# Mutating an antibody Fv against a bacterial RNA polymerase sigma factor

The starting design is an antibody Fv, with heavy (HC) and light (LC) variable domains: VH: DVQLQESGPSLVKPSQTLSLTCSVTGDSITSGYWSWIRKFPGNRLEYMGYVSGRGSTFYNPSLKSRISITRDTSKNQYYLDLNSVTTEDTATYYCANLDKAYWGQGTLVTVSA VL: DIVLTQSPATLSVTPGNSVSLSCRASQSVSYLLHWYQQKSHESPRLLIKFTSPSHSGIPSRFSGSGSGTDFTLSINSVETEDFGMYFCQQSQRRPPTFGGGTKLEIK

Its target is a bacterial RNA polymerase sigma factor, or one domain of it: DDLTLQEALNGFLGMLGEEKRNIFLRRYWYLDSVAEIAKRFGVSQSKVKTTLFRIRKQLREYLRKEGYTV

Predicted complex (target, then binder):
């Protein structure tokens, strides 16, 4: 179970463009704040929040398609 | 504040079983993937296998049926048994959790008559 | 098994200069390529996980790039504490595998 979910997440993240993937990893793997991410990527905090929201929505849809309850 | 510490013999005779313990403090082994990795003379690293927090295992096919990785959640320890060792099994053995970037300090095990 | 080939085997550099270390995979590992530093008598230290984002506490002079089969670790303005061994590692397929390493040494 844990391995299968991790494999699905890895597959999803592989479909993202590099910048979006790195924004997601910074927030959820490295636990950077939105402000830190915005500074690192040269974009507004609002843009970071919007990007993360869209990625989370896409991830939920992807996981649901793969048979996970989210 | 998380520590992984390998323990066990530093010398093992050929044909015997190499047995090592990884003691984990600061985090629980009841979740995640708890691995053994070895580094041969000459700096080649080999992933040996894992036991998960739920008790599932994976073993590198290169080790065939010689390897067993087990755990004792009440002691927060996990273990490596490598059967029928030869001098080619001489290496520094690490316990590790690659997802969390935890590594023990490593223990050199020499297989020699 | 996926073979990771690192080049060069040894890289001599004067502190202050920048270097790039190469890791090439025998088949695609997507973005699941990670970089470690190992100094003498120490355990490996994760520098970069997932191709490019550096691990917590890693100096910004370390950066990673690449995808699929070709990956690069770059060190901008090498410092004396950077000398040692560097390994790439893939987690796309089991077993995870490591490259043979690049030794970074003072010129």
């Amino acid at each position: 179970d844990d391995l299968t979910l991790q494999e699905a997440l890895n597959g999803f993240l592989g479909m993202l463009g590099e910048e979006k993937r790195n924004i997601f990893l910074r927030r959820y793997w490295y636990l950077d704040s939105v402000a830190e991410i915005a500074k690192r990527f040269g974009v507004s905090q609002s843009k970071v929040k919007t990007t993360l929201f869209r990625i989370r929505k896409q991830l939920r849809e992807y996981l649901r398609k793969e048979g996970y309850t989210v | 504040d998380v520590q992984l510490q390998e323990s066990g013999p530093s010398l093992v005779k050929p044909s015997q079983t190499l047995s090592l313990t990884c003691s984990v403090t600061g985090d629980s082994i009841t979740s995640g993937y708890w691995s053994w990795i070895r580094k041969f003379p000459g700096n080649r690293l080999e992933y040996m296998g894992y036991v998960s927090g739920r008790g599932s295992t994976f073993y590198n096919p290169s080790l065939k049926s010689r390897i067993s990785i087990t755990r004792d959640t009440s002691k927060n320890q996990y273990y490596l048994d490598l059967n029928s060792v030869t001098t080619e099994d001489t290496a520094t053995y690490y316990c590790a959790n690659l997802d969390k970037a935890y590594w023990g300090q490593g223990t050199l095990v020499t297989v020699s008559a | 098994d996926i073979v990771l080939t690192q080049s060069p085997a040894t890289l001599s550099v004067t502190p202050g200069n920048s270097v790039s270390l190469s890791c090439r995979a025998s088949q695609s590992v997507s973005y699941l390529l990670h970089w470690y530093q190992q100094k003498s008598h120490e355990s490996p230290r994760l520098l970069i996980k997932f191709t490019s984002p550096s691990h917590s506490g890693i100096p910004s002079r370390f950066s990673g790039s690449g995808s699929g089969t070709d990956f690069t670790l770059s060190i901008n303005s090498v410092e004396t504490e950077d000398f040692g061994m560097y390994f790439c590692q893939q987690s796309q397929r089991r077993p995870p595998t490591f490259g043979g390493g690049t030794k970074l040494e003072i010129k």

The LC supplies most of the interface, lying against the target's helices. In CDR-L1, LC Tyr31 and Leu32 sit by target Asn10. CDR-L2 runs along target Asn22, Leu25, Arg26, Trp29 and Tyr30, while LC Arg94 in CDR-L3 touches target Leu3. Near the target's N-terminus, HC Tyr33 rests on target Asp2 and Leu3, HC Arg54 forms a salt bridge with that aspartate, and HC Asp99 hydrogen-bonds to target Gln6.

Numbering is sequential along each chain and follows no antibody scheme. All structures and effects here come from computation, not from experiment. Each variant is built on and compared with the incumbent, the best design so far.

Variant 1. The binder is changed by LC Ser54→Gln, with no net effect predicted on binding. This CDR-L2 residue hydrogen-bonds to target Arg26 through its backbone both before and after, which probably explains why the side chain can be exchanged. Elsewhere, HC Tyr33 stops packing against target Leu3. The starting design remains the incumbent.

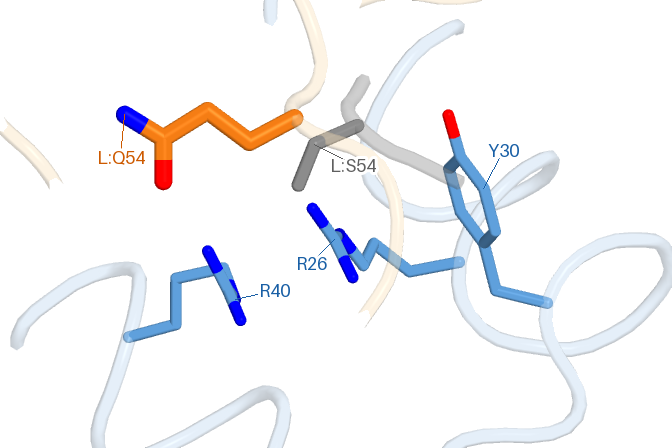
LC Ser54→Gln, with the old side chain in gray, the new one in orange, and target Arg26, Tyr30 and Arg40 in blue. Throughout, dashed lines are the polar contacts of just the one model drawn; the text follows the consensus of the predictions, so the two can differ.

Variant 2. The LC Ser52→Arg variant is predicted to bind less avidly than the incumbent. Serine, in CDR-L2, hydrogen-bonds to target Asn22, whereas with arginine the complex cannot be modelled reliably. A long, charged side chain may fit poorly where a short hydroxyl already reaches its partner. Serine stays.

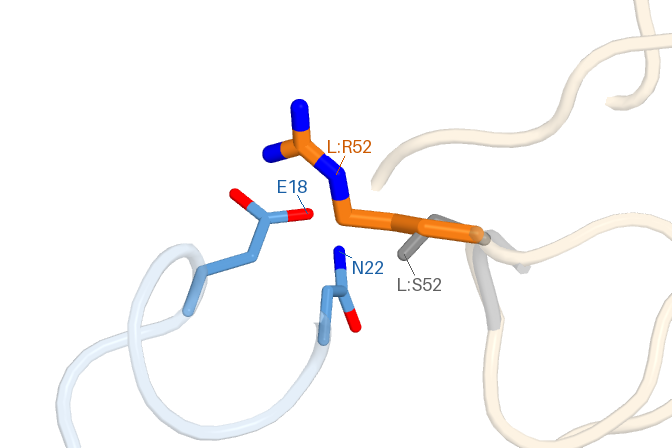
LC Ser52→Arg, laid onto the incumbent's pose beside target Glu18 and Asn22.

Variant 3. Together, LC Pro53→Tyr and Ser54→Leu are expected to render the binder less potent. The proline lies against target Asn22 and Tyr30, and the backbones of LC Pro53 and Ser54 bond to target Tyr30 and Arg26, respectively. The variant has no dependable placement. Added bulk may disturb CDR-L2, but neither mutation can be blamed alone, and both are dropped.

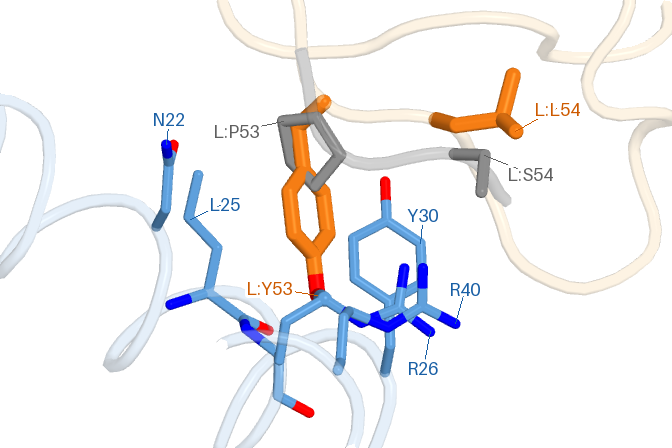
LC Pro53→Tyr and Ser54→Leu with target Asn22, Leu25, Arg26, Tyr30 and Arg40.

Variant 4. The mutation is LC Tyr31→Phe, and what follows in the model is enhanced binding. Tyrosine hydrogen-bonds to the backbone of target Asn10 and lies against target Leu13, Gly14 and Arg21. Phenylalanine gives up that bond and packs against all four, while HC Tyr33 loses its bond to the backbone of target Leu3. Glycine leaves a flat spot on a helix, and this one seems to suit a ring better without a hydroxyl to accommodate. This variant becomes the incumbent.

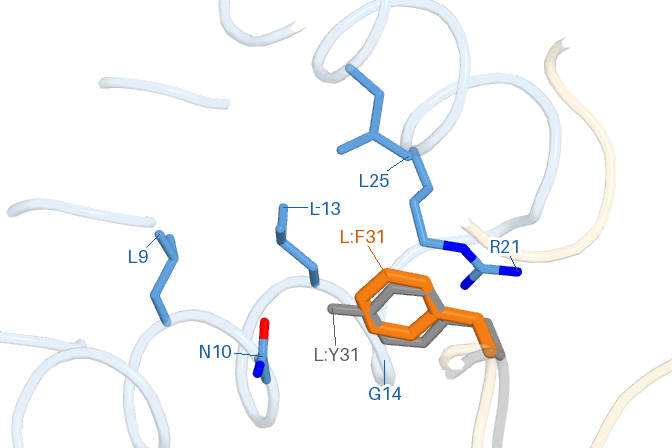
LC Tyr31→Phe among target Leu9, Asn10, Leu13, Gly14, Arg21 and Leu25.

Variant 5. The LC Phe50→Tyr variant is computed to bind less avidly than the incumbent. Either ring at this CDR-L2 position contacts target Leu25 and Trp29. Tyrosine adds a hydrogen bond to the tryptophan, but framework residue LC Lys49 loses its packing there. The new bond may not repay the cost of bringing a hydroxyl onto a greasy surface. Phenylalanine is retained.

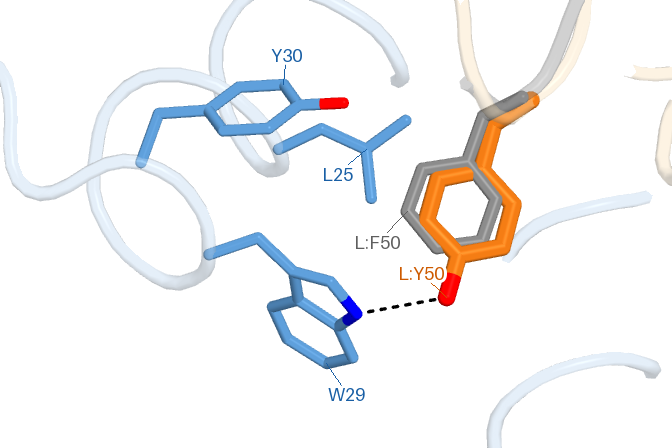
LC Phe50→Tyr beside target Leu25, Trp29 and Tyr30.

Variant 6. LC Phe31→Tyr with Leu32→Phe is predicted to make the binder far less potent. Both incumbent residues touch target Asn10, and no trustworthy pose emerges for their replacements. The first mutation undoes the gain of variant 4. The second may crowd CDR-L1 against the helix, although its share is unknown. Neither is kept.

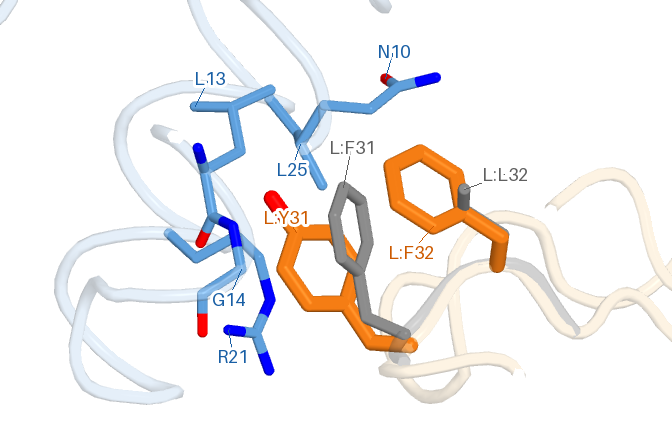
LC Phe31→Tyr and Leu32→Phe, laid onto the incumbent's pose near target Asn10, Leu13, Gly14 and Arg21.

Variant 7. The binder receives LC Ser56→His and Arg94→Leu, and the predicted result is stronger binding. Where serine only grazes target Tyr30, histidine extends from CDR-L2 to pack against it and hydrogen-bond to its backbone. LC Lys49 trades packing with target Trp29 for a backbone bond to target Tyr30. In CDR-L3, leucine loses the arginine's contact with target Leu3. The contacts point toward histidine, but this pair cannot separate the two effects. Both enter the incumbent.

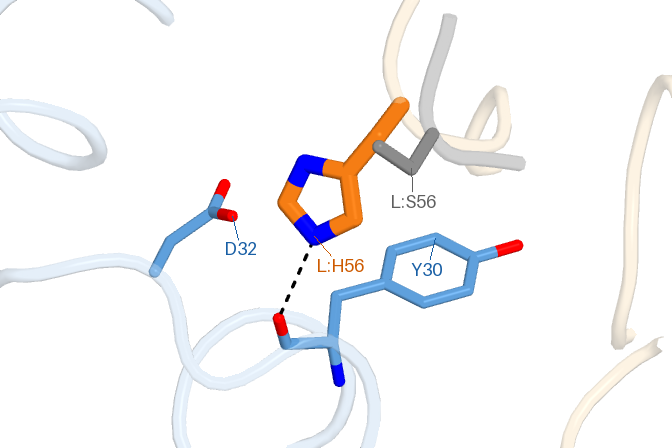
LC Ser56→His beside target Tyr30 and Asp32.

Variant 8. The LC Phe31→Gly variant is expected to bind far less avidly than the incumbent. Glycine removes the ring that spans target Asn10, Leu13, Gly14 and Arg21, and the binding pose becomes uncertain. Lost packing is the likely cause, perhaps compounded by a floppier loop. The mutation is discarded.

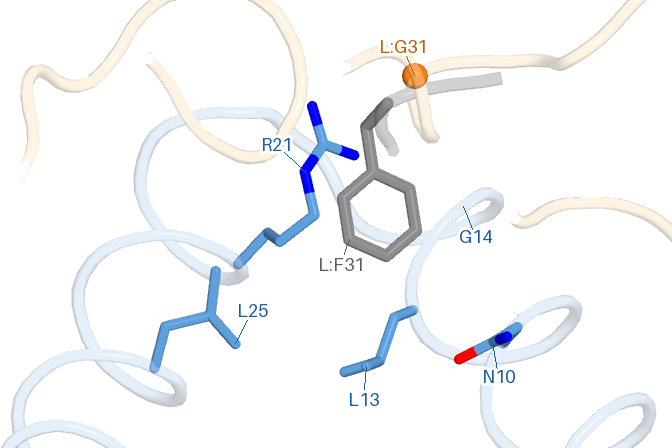
LC Phe31→Gly with target Asn10, Leu13, Gly14, Arg21 and Leu25.

Variant 9. LC Phe31→Val renders the binder far less potent in the model. Valine still reaches target Leu13 and Arg21 but misses Asn10 and Gly14. New contacts from LC Phe50 to target Leu13 and from LC Pro53 to target Leu25 do not compensate. Hydrophobicity alone appears insufficient, since a short, branched side chain cannot cover the area of a flat ring. The incumbent stands.

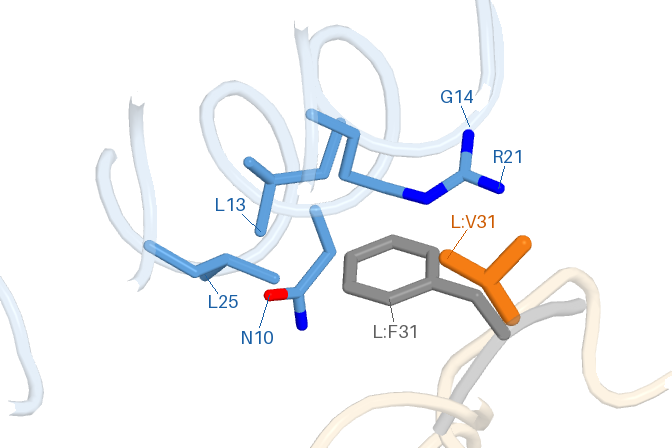
LC Phe31→Val facing target Asn10, Leu13, Gly14, Arg21 and Leu25.

Variant 10. The binder is changed by the reversion LC His56→Ser, and computed binding is impaired. Packing and hydrogen bonding with target Tyr30 dwindle to a glancing touch, and LC Lys49 switches back from target Tyr30 to Trp29. Because LC Leu94 is unchanged, this isolates the histidine as a contributor, probably through its longer reach. Histidine stays.

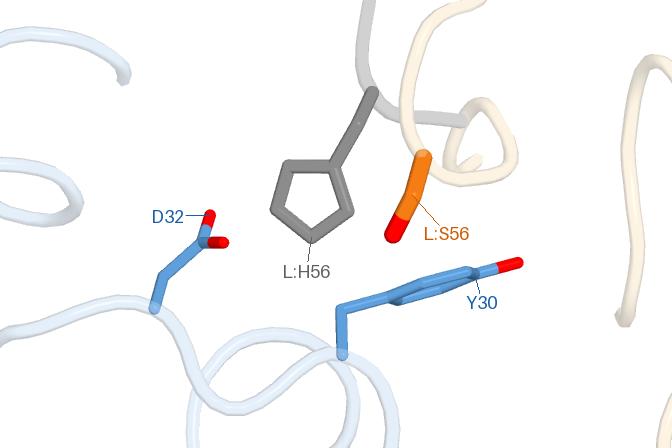
LC His56→Ser beside target Tyr30 and Asp32.

Variant 11. The LC Phe31→Ser variant is predicted to bind much less avidly than the incumbent. It yields no reliable pose, so its contacts cannot be read. A small polar side chain presumably cannot replace the ring's coverage of target Leu13, Gly14 and their neighbours. Phenylalanine again remains.

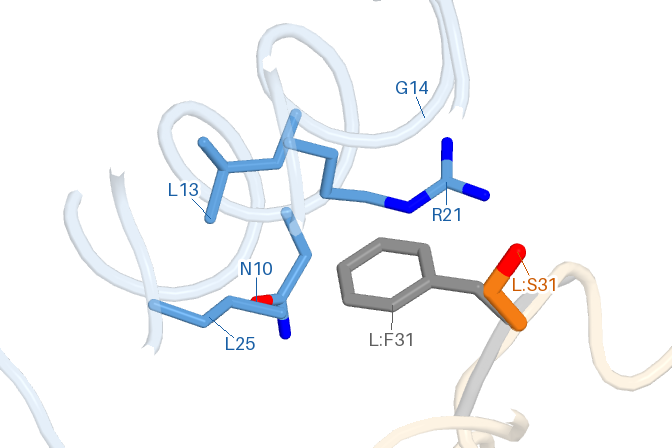
LC Phe31→Ser, laid onto the incumbent's pose near target Asn10, Leu13, Gly14 and Arg21.

Variant 12. LC Pro53→Leu is expected to make the binder more potent. Leucine keeps the packing against target Asn22 and Tyr30 and extends it to Leu25 and Arg26. Hydrogen bonds to target Tyr30 from LC positions 49, 53 and 56 disappear, while LC His55 gains one and HC Asp99 comes to rest on target Trp29. Filling the space between helical turns with a flexible, nonpolar side chain seems to outweigh the lost bonds. Leucine joins the incumbent.

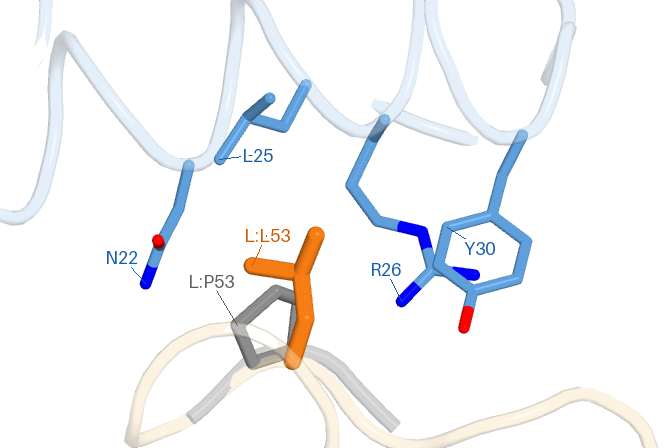
LC Pro53→Leu among target Asn22, Leu25, Arg26 and Tyr30.

Variant 13. The mutations are LC Phe31→Leu and Phe50→Ser, and a large impairment of binding is predicted. Two rings go at once, one from the target patch around Leu13 and one from target Leu25 and Trp29, and the model finds no convincing arrangement. Both losses may matter, but their shares are unresolved. The pair is rejected.

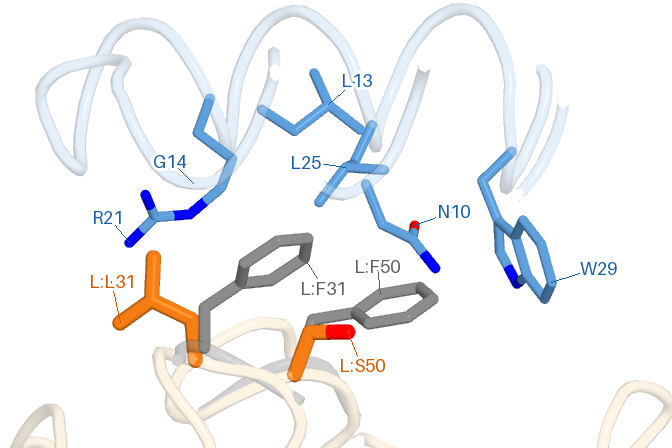
LC Phe31→Leu and Phe50→Ser, laid onto the incumbent's pose near target Leu13, Gly14, Leu25 and Trp29.

Variant 14. With LC Phe50→Ser alone, the variant is expected to bind less avidly than the incumbent. Serine scarcely reaches target Leu25 and Trp29, probably leaving their nonpolar surface poorly covered, and HC Asp99 loses its contact with the tryptophan. The drop is smaller than in variant 13, suggesting that LC Leu31 adds harm of its own there. The incumbent is unchanged.

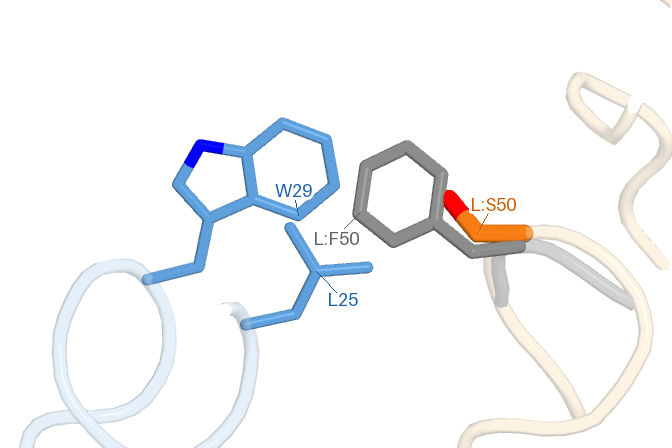
LC Phe50→Ser beside target Leu25 and Trp29.

Variant 15. LC Leu32→Val with Phe50→Tyr is computed to leave the binder far less potent. Valine still touches target Asn10, while tyrosine keeps target Leu25 but loses Trp29. Tyrosine is also unfavorable in variant 5, though on an earlier incumbent, and the contacts do not fully explain this larger drop. Neither mutation is carried forward.

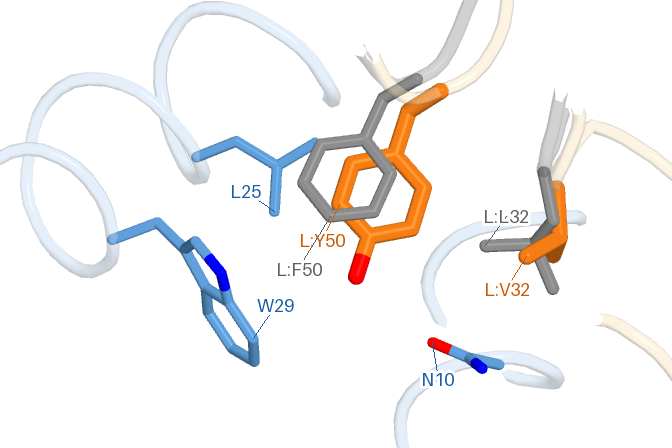
LC Phe50→Tyr and Leu32→Val with target Asn10, Leu25 and Trp29.

Variant 16. The binder is changed by LC Phe31→Ala, and modelled binding is severely impaired. No pose can be assigned with confidence. A methyl group is presumably too small to bridge from target Asn10 to Arg21 as the ring does, in keeping with the other small replacements here. The incumbent holds.

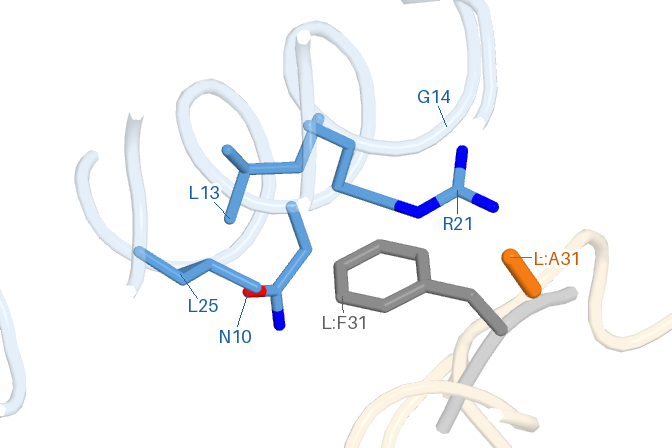
LC Phe31→Ala with target Asn10, Leu13, Gly14, Arg21 and Leu25.

Variant 17. The variant carrying LC Leu94→Arg and Pro96→Lys is predicted to bind more avidly than the incumbent. Neither CDR-L3 position touches the target consistently before or after, so the contacts do not explain the gain. Added positive charge or altered loop shape might contribute, and neither mutation can be credited alone. Both are kept, which restores the original LC Arg94.

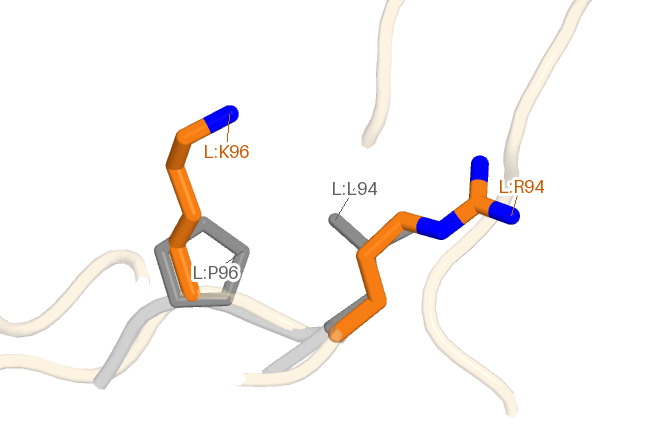
LC Leu94→Arg and Pro96→Lys, with no target residue close enough to be drawn.

Variant 17 is the best design overall, predicted to bind far better than the start: VH: DVQLQESGPSLVKPSQTLSLTCSVTGDSITSGYWSWIRKFPGNRLEYMGYVSGRGSTFYNPSLKSRISITRDTSKNQYYLDLNSVTTEDTATYYCANLDKAYWGQGTLVTVSA VL: DIVLTQSPATLSVTPGNSVSLSCRASQSVSFLLHWYQQKSHESPRLLIKFTSLSHHGIPSRFSGSGSGTDFTLSINSVETEDFGMYFCQQSQRRPKTFGGGTKLEIK

Its net mutations are LC Tyr31→Phe, Pro53→Leu, Ser56→His and Pro96→Lys, and its interface is modelled with confidence.

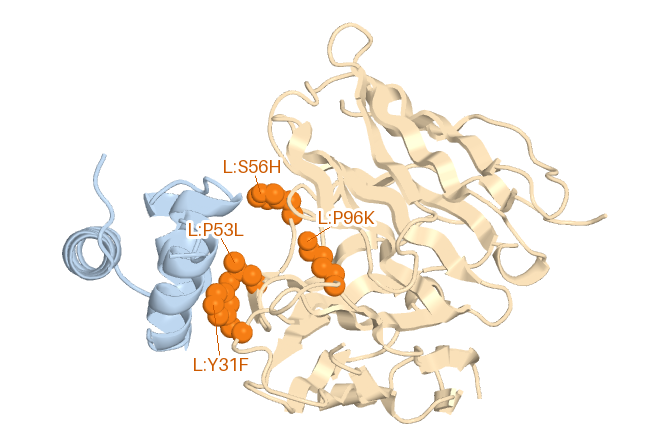
The final complex, with the target in pale blue, the binder in pale orange and side chains that differ from the start as orange spheres.

Against this target, the predictions favor an interface carried by CDR-L1 and CDR-L2, with nonpolar side chains broad enough to cover the helical surface. LC position 31 is especially sensitive and prefers phenylalanine over target Asn10, Leu13, Gly14 and Arg21. LC position 50 prefers another phenylalanine against target Leu25 and Trp29. Leucine suits LC position 53, between target Asn22, Leu25, Arg26 and Tyr30, and histidine at LC position 56 extends the coverage of that tyrosine.

Around this core, the predictions favor keeping the small, polar LC Ser52, which ends up hydrogen-bonded to target Glu18 and Asn22. LC position 54 bonds through its backbone and tolerates glutamine. LC Leu32 is reasonable to retain, although it is only ever changed alongside another residue, and LC Arg94 with Lys96 is favored as a pair for unclear reasons. The choices to avoid are small or aliphatic residues at LC position 31, serine at LC position 50, a hydroxyl on either phenylalanine, and arginine at LC position 52.